# Fitting a three-helix minibinder to a HEPN domain

The target is an Apea-like HEPN domain-containing protein from Nitrobacteraceae, possibly just one domain of it.

Target sequence: MPTTATFHSWLGTLFGHSESQVLLLLDNKMALQFLVAWSLFESKCFAGYVRAPDIAQYAQRTAPSIGPAALRDAAAHFHARYQDRKRFENLMHGHKDQRLLALLGRPFDELTSEDRLFLLVFVVFRYRNNIFHGNKGVESWLFYREQIQICVQAMQILVSHAEQTTPTMKDEAA

Starting binder: MSEEEILEILVKSFENALKNIEDYPDDINFKDDLFLYILAVTRVSSDDETARKYAEKLLEIYKKYKQ

Predicted structure:
């Protein structure tokens, strides 16, 4: 039976990490939780692939059934965070979105549940893209720990909602 | 959802990530993505044999994409 140390040593050799660094990274749950949560979110909520234009349609179809309280704090966090111009520029990396800009320019309490969901999912999508564009390696996740945890929690809620909302045609012949 | 279904979803997500990132240097971004996805399949897998199987799947996708 191969030992965990043998497999993790091999993995470390492939990527220039010691076995101890691999074990430490495996124990660091947030980056791994983000990738698992994103993969499920993409599969269950977007039929296997998320594109930026699809986010508006997703927010429109999903906001009425998810409930206004479920993601409010997550959306509020990012609305407040991206009032800072440097943070917003880092999020977008030169990309522009007219709807996101408009929503950030309005008080959070004036936003609808659909607006808040759009903002939140767009930010999660940007985090996924920024992770895959970054050259800082896994250690850069430590700089965004709180934000990544909020993204993971939001995706968990949305995936759970999608799992629960499959219609059942019971009692139609009463 | 079974362990195998989650692992296959992770593999598909890696394929989608490679399609979605067209403007970055392959060796830098793809290696970081590959490493993160291998860590994810390792965490999900119930044993080292399963983890190696899916790590090798991800490596094959990475090699094919670099061609």
């Amino acid at each position: 039976m191969p030992t965990t140390a043998t497999f993790h040593s091999w993995l470390g050799t492939l990527f220039g990490h010691s076995e101890s660094q691999v074990l430490l990274l495996l124990d660091n749950k947030m980056a791994l939780q983000f990738l698992v949560a994103w993969s499920l979110f993409e599969s269950k909520c977007f039929a296997g692939y998320v594109r930026a234009p699809d986010i508006a349609q997703y927010a429109q179809r999903t906001a009425p059934s998810i409930g206004p309280a479920a993601l409010r704090d997550a959306a509020a966090h990012f609305h407040a965070r991206y009032q800072d111009r440097k943070r917003f520029e880092n999020l977008m990396h030169g990309h522009k979105d007219q709807r996101l800009l408009a929503l950030l320019g309005r008080p959070f309490d004036e936003l609808t549940s659909e607006d808040r969901l759009f903002l939140l999912v767009f930010v999660v999508f940007r985090y996924r893209n920024n992770i895959f564009h970054g050259n800082k390696g896994v250690e850069s996740w430590l700089f965004y720990r709180e934000q990544i945890q909020i993204c993971v929690q939001a995706m968990q809620i949305l995936v759970s909602h999608a799992e629960q909302t499959t219609p059942t045609m019971k009692d139609e012949a009463a | 959802m079974s362990e195998e279904e989650i692992l296959e979803i992770l593999v598909k997500s890696f394929e989608n990530a490679l399609k979605n990132i067209e403007d970055y240097p392959d060796d830098i971004n793809f290696k970081d993505d590959l490493f993160l996805y291998i860590l994810a399949v390792t965490r999900v897998s119930s044993d080292d044999e399963t983890a190696r199987k899916y790590a090798e799947k991800l490596l094959e996708i990475y090699k094919k994409y670099k061609q």

The binder has 67 residues in three helices. Helix 1 lies along the target's V36, S39, L40 and E42. Helix 2 presents hydrophobic side chains to target L11, F15, L25, L26 and W141, and helix 3 rests on target F7 and W10.

All structures here, and all verdicts on whether a change helps, hurts or preserves binding, are computed rather than measured. Each mutant is made from the baseline, the best design so far, and compared with it. Changes always refer to binder residues.

## Helix 2 and its neighbours

What does R43Y do in helix 2?

Prediction: It is beneficial and becomes the baseline. Binder R43 hydrogen-bonds to the backbone of target L26, but holds its positive charge near K29. Tyrosine keeps the contact with target L32, packs against K29 and Q33, and hydrogen-bonds to Q33. Replacing charge repulsion with a neutral ring plausibly explains the gain.

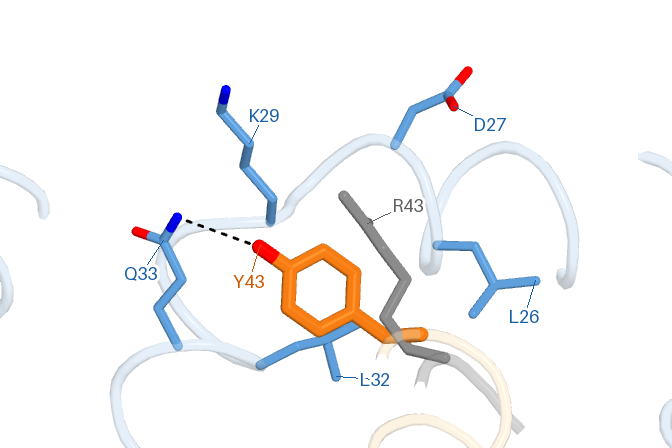
R43Y beside target L26, K29, L32 and Q33, with the old side chain gray, the new one orange and target residues blue. Throughout, dashed lines are the polar contacts of just the one model drawn; a bond that most other predictions lack is treated as absent in the text.

How about L10A/L59F, in helices 1 and 3?

Prediction: The mutant ranks worse and is dropped. Binder L10 nestles against target L35 and V36, whereas alanine only grazes S39. The new F59 reaches target L14 and F15, but binder A55 loses W10. The lost leucine packing may outweigh the new contacts, though either change could be responsible.

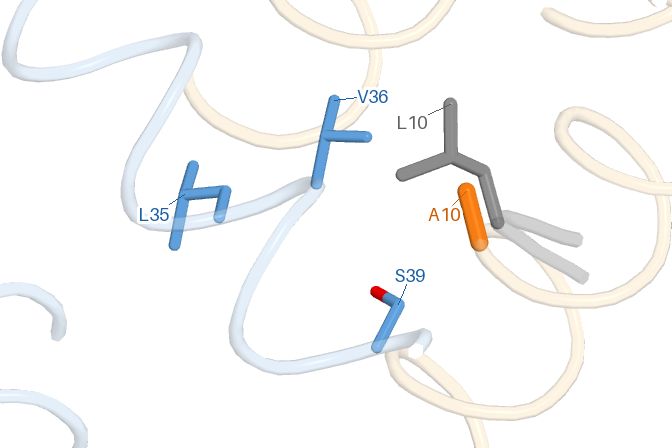
L10A with target L35, V36 and S39.

## Helix 1 and the flanking loops

What happens with M1F/N20H/Y24L?

Prediction: The combination is neutral, so the baseline stays. At the binder's N terminus, phenylalanine keeps methionine's contact with target L40 and adds K44, V159 and E163. In helix 1, H20 leans on target Y49 as asparagine does, while loop position 24 gives up a faint touch on N129. A wider footprint brings no net gain here.

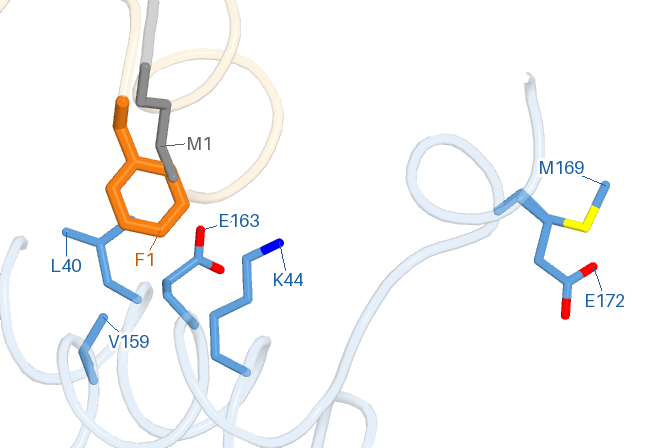
M1F among target L40, K44, V159 and E163.

And N20H/A55I?

Prediction: This pair ranks about the same and is not kept. In helix 3, isoleucine adds target F7 to alanine's contact with W10. Binder H20, however, only brushes target Y49 and N129, so a small gain and loss may cancel.

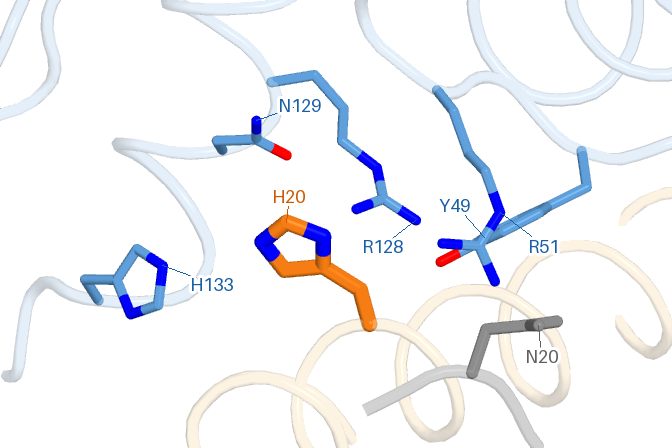
N20H near target Y49, R128 and N129.

Where does S13F/V44L land?

Prediction: It is strongly deleterious and is discarded. Binder S13, in helix 1, hydrogen-bonds to target S39 and E42. Phenylalanine cannot, and lies against W38, E42 and R128 instead. In helix 2, L44 firms up a marginal contact with target V36, while binder I9 loses L40. The missing hydroxyl is a suspect, although this pair cannot establish that.

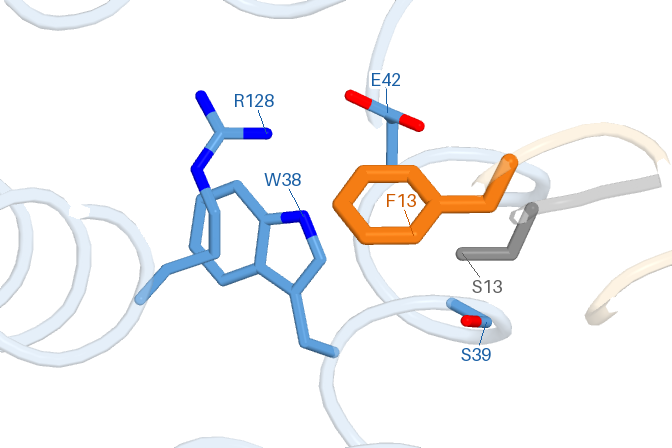
S13F with target W38, S39, E42 and R128.

## Around the target's F132 and S39

What comes of N20H/L36F?

Prediction: By the model, this mutant is more likely to bind, and it becomes the baseline. Binder position 20 still rests on target Y49. In helix 2, phenylalanine retains leucine's contacts with target F132 and W141 but loses V138. A ring may suit those aromatic neighbours, though L36F is not tested alone.

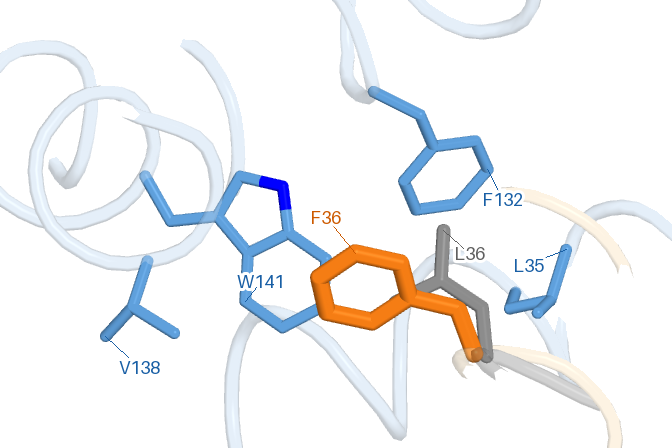
L36F with target L35, F132, V138 and W141.

How does Y24L/D32S/I38A compare?

Prediction: It is neutral, and the baseline holds. Binder Y24 now lies against target H95 and F125, and leucine finds no lasting partner. In helix 2, position 32 swaps one glancing contact for another, and A38 keeps target F15 but loses L11. The contacts do not explain why these losses are tolerated.

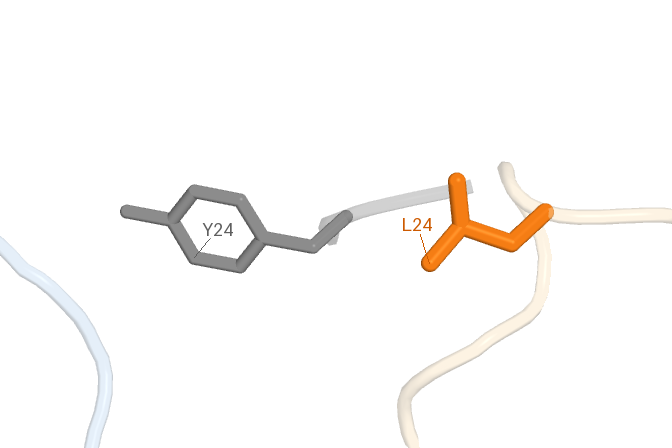
Y24L, with the old binder laid onto the new pose and no target residue close enough to draw.

What does S13P do on its own?

Prediction: It ranks far worse and is set aside. The binder's hydrogen bonds to target S39 and E42 disappear, and proline scarcely reaches either residue. This single change shows that position 13 matters to the model. The lost hydroxyl probably contributes, and proline may also distort helix 1.

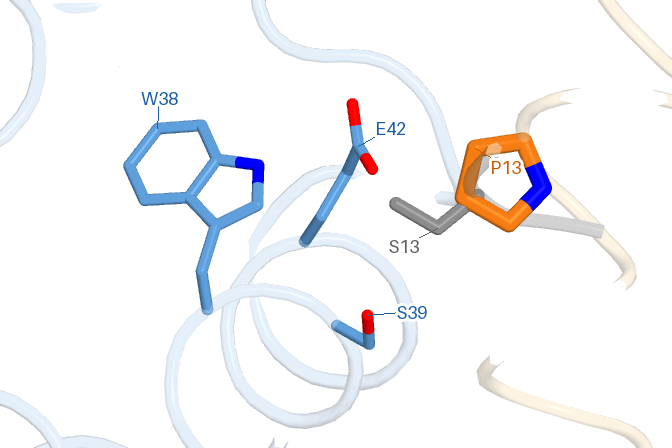
S13P beside target W38, S39 and E42.

What about F36I/R52E?

Prediction: The pair is deleterious and is not adopted. Binder I36 keeps target F132 and W141 and adds L35. In helix 3, glutamate keeps target F7 but loses arginine's contact with W10, and binder D48 slips off F7. A looser helix 3 could be the cause, as could isoleucine's branched shape.

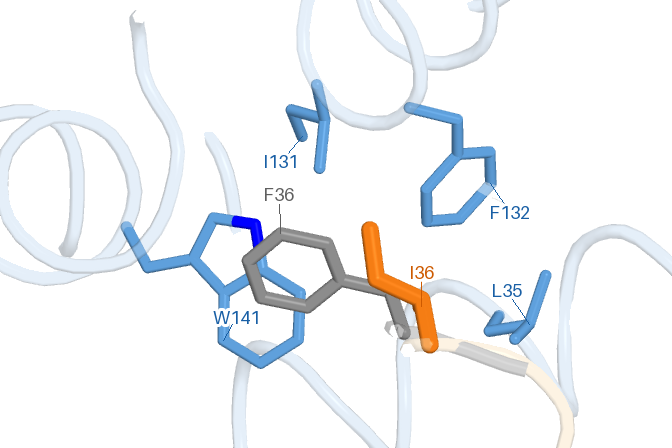
F36I with target L35, I131, F132 and W141.

How does helix 1 respond to I9L/S13V/H20F?

Prediction: The mutant is far less likely to bind, by the model, and is dropped. Binder L9 keeps target S39 and L40 and adds S43, while F20 stays on Y49. Valine at 13 still contacts target S39 but cannot hydrogen-bond to it or E42. That loss is shared by every replacement of S13, making it the likeliest cause.

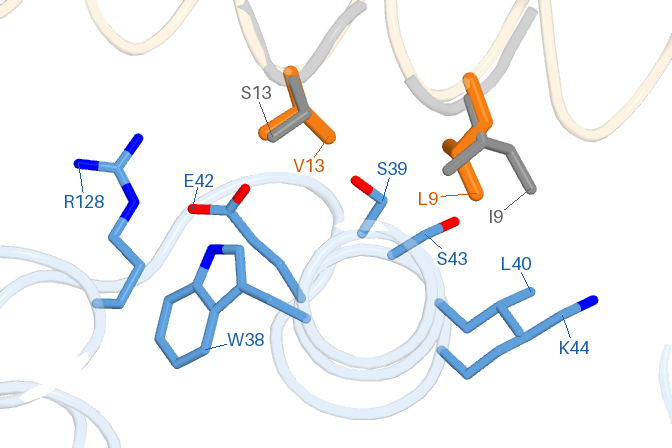
I9L and S13V along target S39, L40, E42 and S43.

And to I9A/L10F/A17R?

Prediction: This set is strongly deleterious, leaving the baseline unchanged. Alanine gives up binder I9's hold on target S39 and L40. F10 spreads from target V36 onto L35 and S39, and R17 brings a positive charge close to target R128. Lost packing, crowding and repulsion could all contribute.

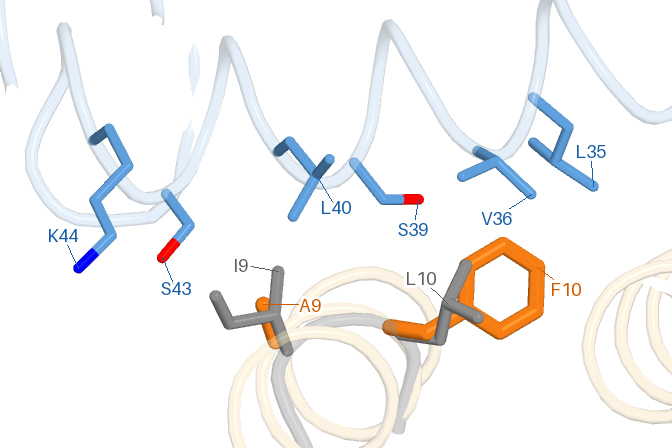
L10F and I9A facing target L35, V36, S39 and L40.

What follows from D33V/D48E, in helices 2 and 3?

Prediction: The mutant ranks better and takes over as the baseline. Binder D33 hardly meets target F132, whereas valine packs against it, and a nonpolar side chain should suit that ring. E48 stays on target F7. Binder Y24 also trades target F125 for R128 and F132, hydrogen-bonding to R128. Neither change can take sole credit.

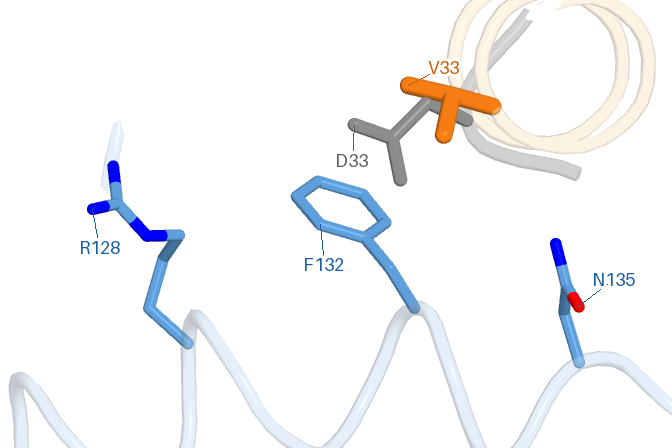
D33V near target R128, F132 and N135.

What is the effect of F36L/D47N/R52K?

Prediction: It is beneficial, and all three changes carry forward. Returning binder position 36 to leucine keeps target I131, F132 and W141 but sheds A31, L32 and L35. Loop position 47 has no stable target contact in either form, and K52 stays on target F7. The contacts offer no clear reason for the improvement.

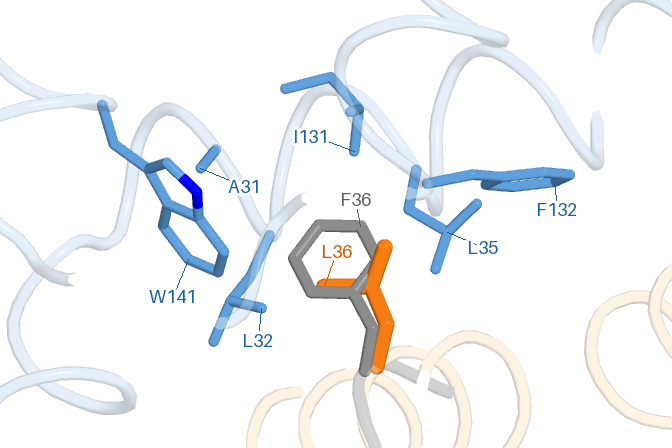
F36L among target A31, L32, L35, I131, F132 and W141.

## The binder's loops

How does K12Q/Y24L fare?

Prediction: It ranks worse and is not kept. Position 12, in helix 1, makes no lasting target contact either way. Binder Y24 now packs against target Y49, R128 and F132 and hydrogen-bonds to R128, while leucine merely skims N129. Binder D23 also loses its hydrogen bond to Y49. Y24L appears in neutral mutants earlier, so tyrosine may matter only once it occupies this site.

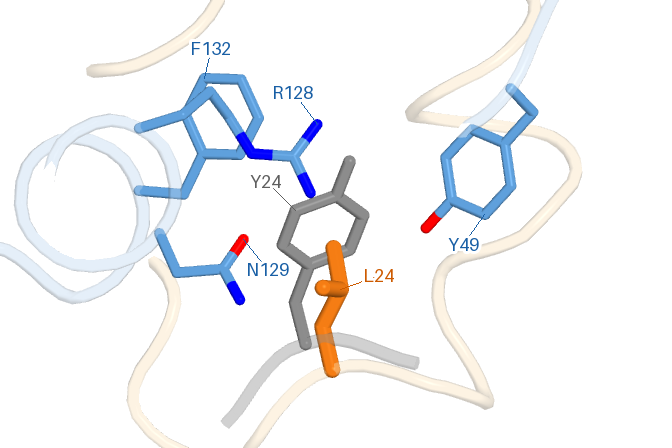
Y24L with target Y49, R128, N129 and F132.

What does M1R/D27Q bring?

Prediction: It is deleterious, so the baseline stands. Binder R1 keeps target L40 and forms a salt bridge with E163. Position 27 exchanges packing on target H133 for a backbone hydrogen bond, and binder D23 loses its bond to Y49. The new polar contacts may be too exposed to repay those losses.

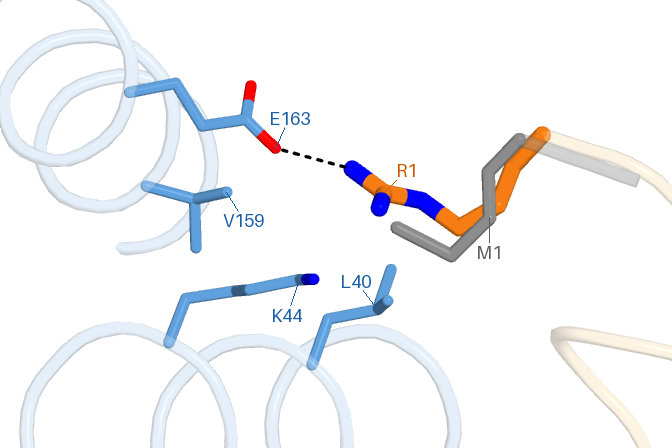
M1R with target L40, K44, V159 and E163.

## The whole interface

The best design is the baseline reached with F36L/D47N/R52K. It differs from the start by N20H/D33V/R43Y/D47N/D48E/R52K and ranks far better, with a confidently predicted interface.

Final binder: MSEEEILEILVKSFENALKHIEDYPDDINFKDVLFLYILAVTYVSSNEETAKKYAEKLLEIYKKYKQ

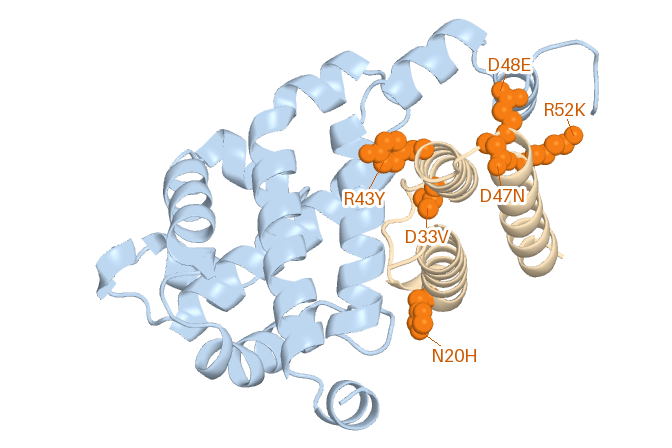
The final complex, with the target pale blue, the binder pale orange and side chains that differ from the start as orange spheres.

## What this target wants

On helix 1, the predictions favor serine at binder position 13, hydrogen-bonding to target S39 and E42, with sizeable aliphatic side chains at 9 and 10 against L40 and V36.

On helix 2, they favor a neutral, hydrogen-bonding aromatic at binder position 43, beside target K29 and Q33. With less certainty, they favor valine at 33 and leucine or phenylalanine at 36, against target F132 and W141, and tyrosine at loop position 24 once it reaches R128. Binder L34, F35 and L39 cover the hydrophobic patch around target F15 and L25, and helix 3 leans on F7, though those three helix 2 residues are never varied.

The predictions argue against replacing binder S13 with a nonpolar residue, shrinking positions 9 or 10 to alanine, or placing positive charge next to target K29 or R128. Only S13P and R43Y are tested alone, so the other preferences are inferred from combined changes.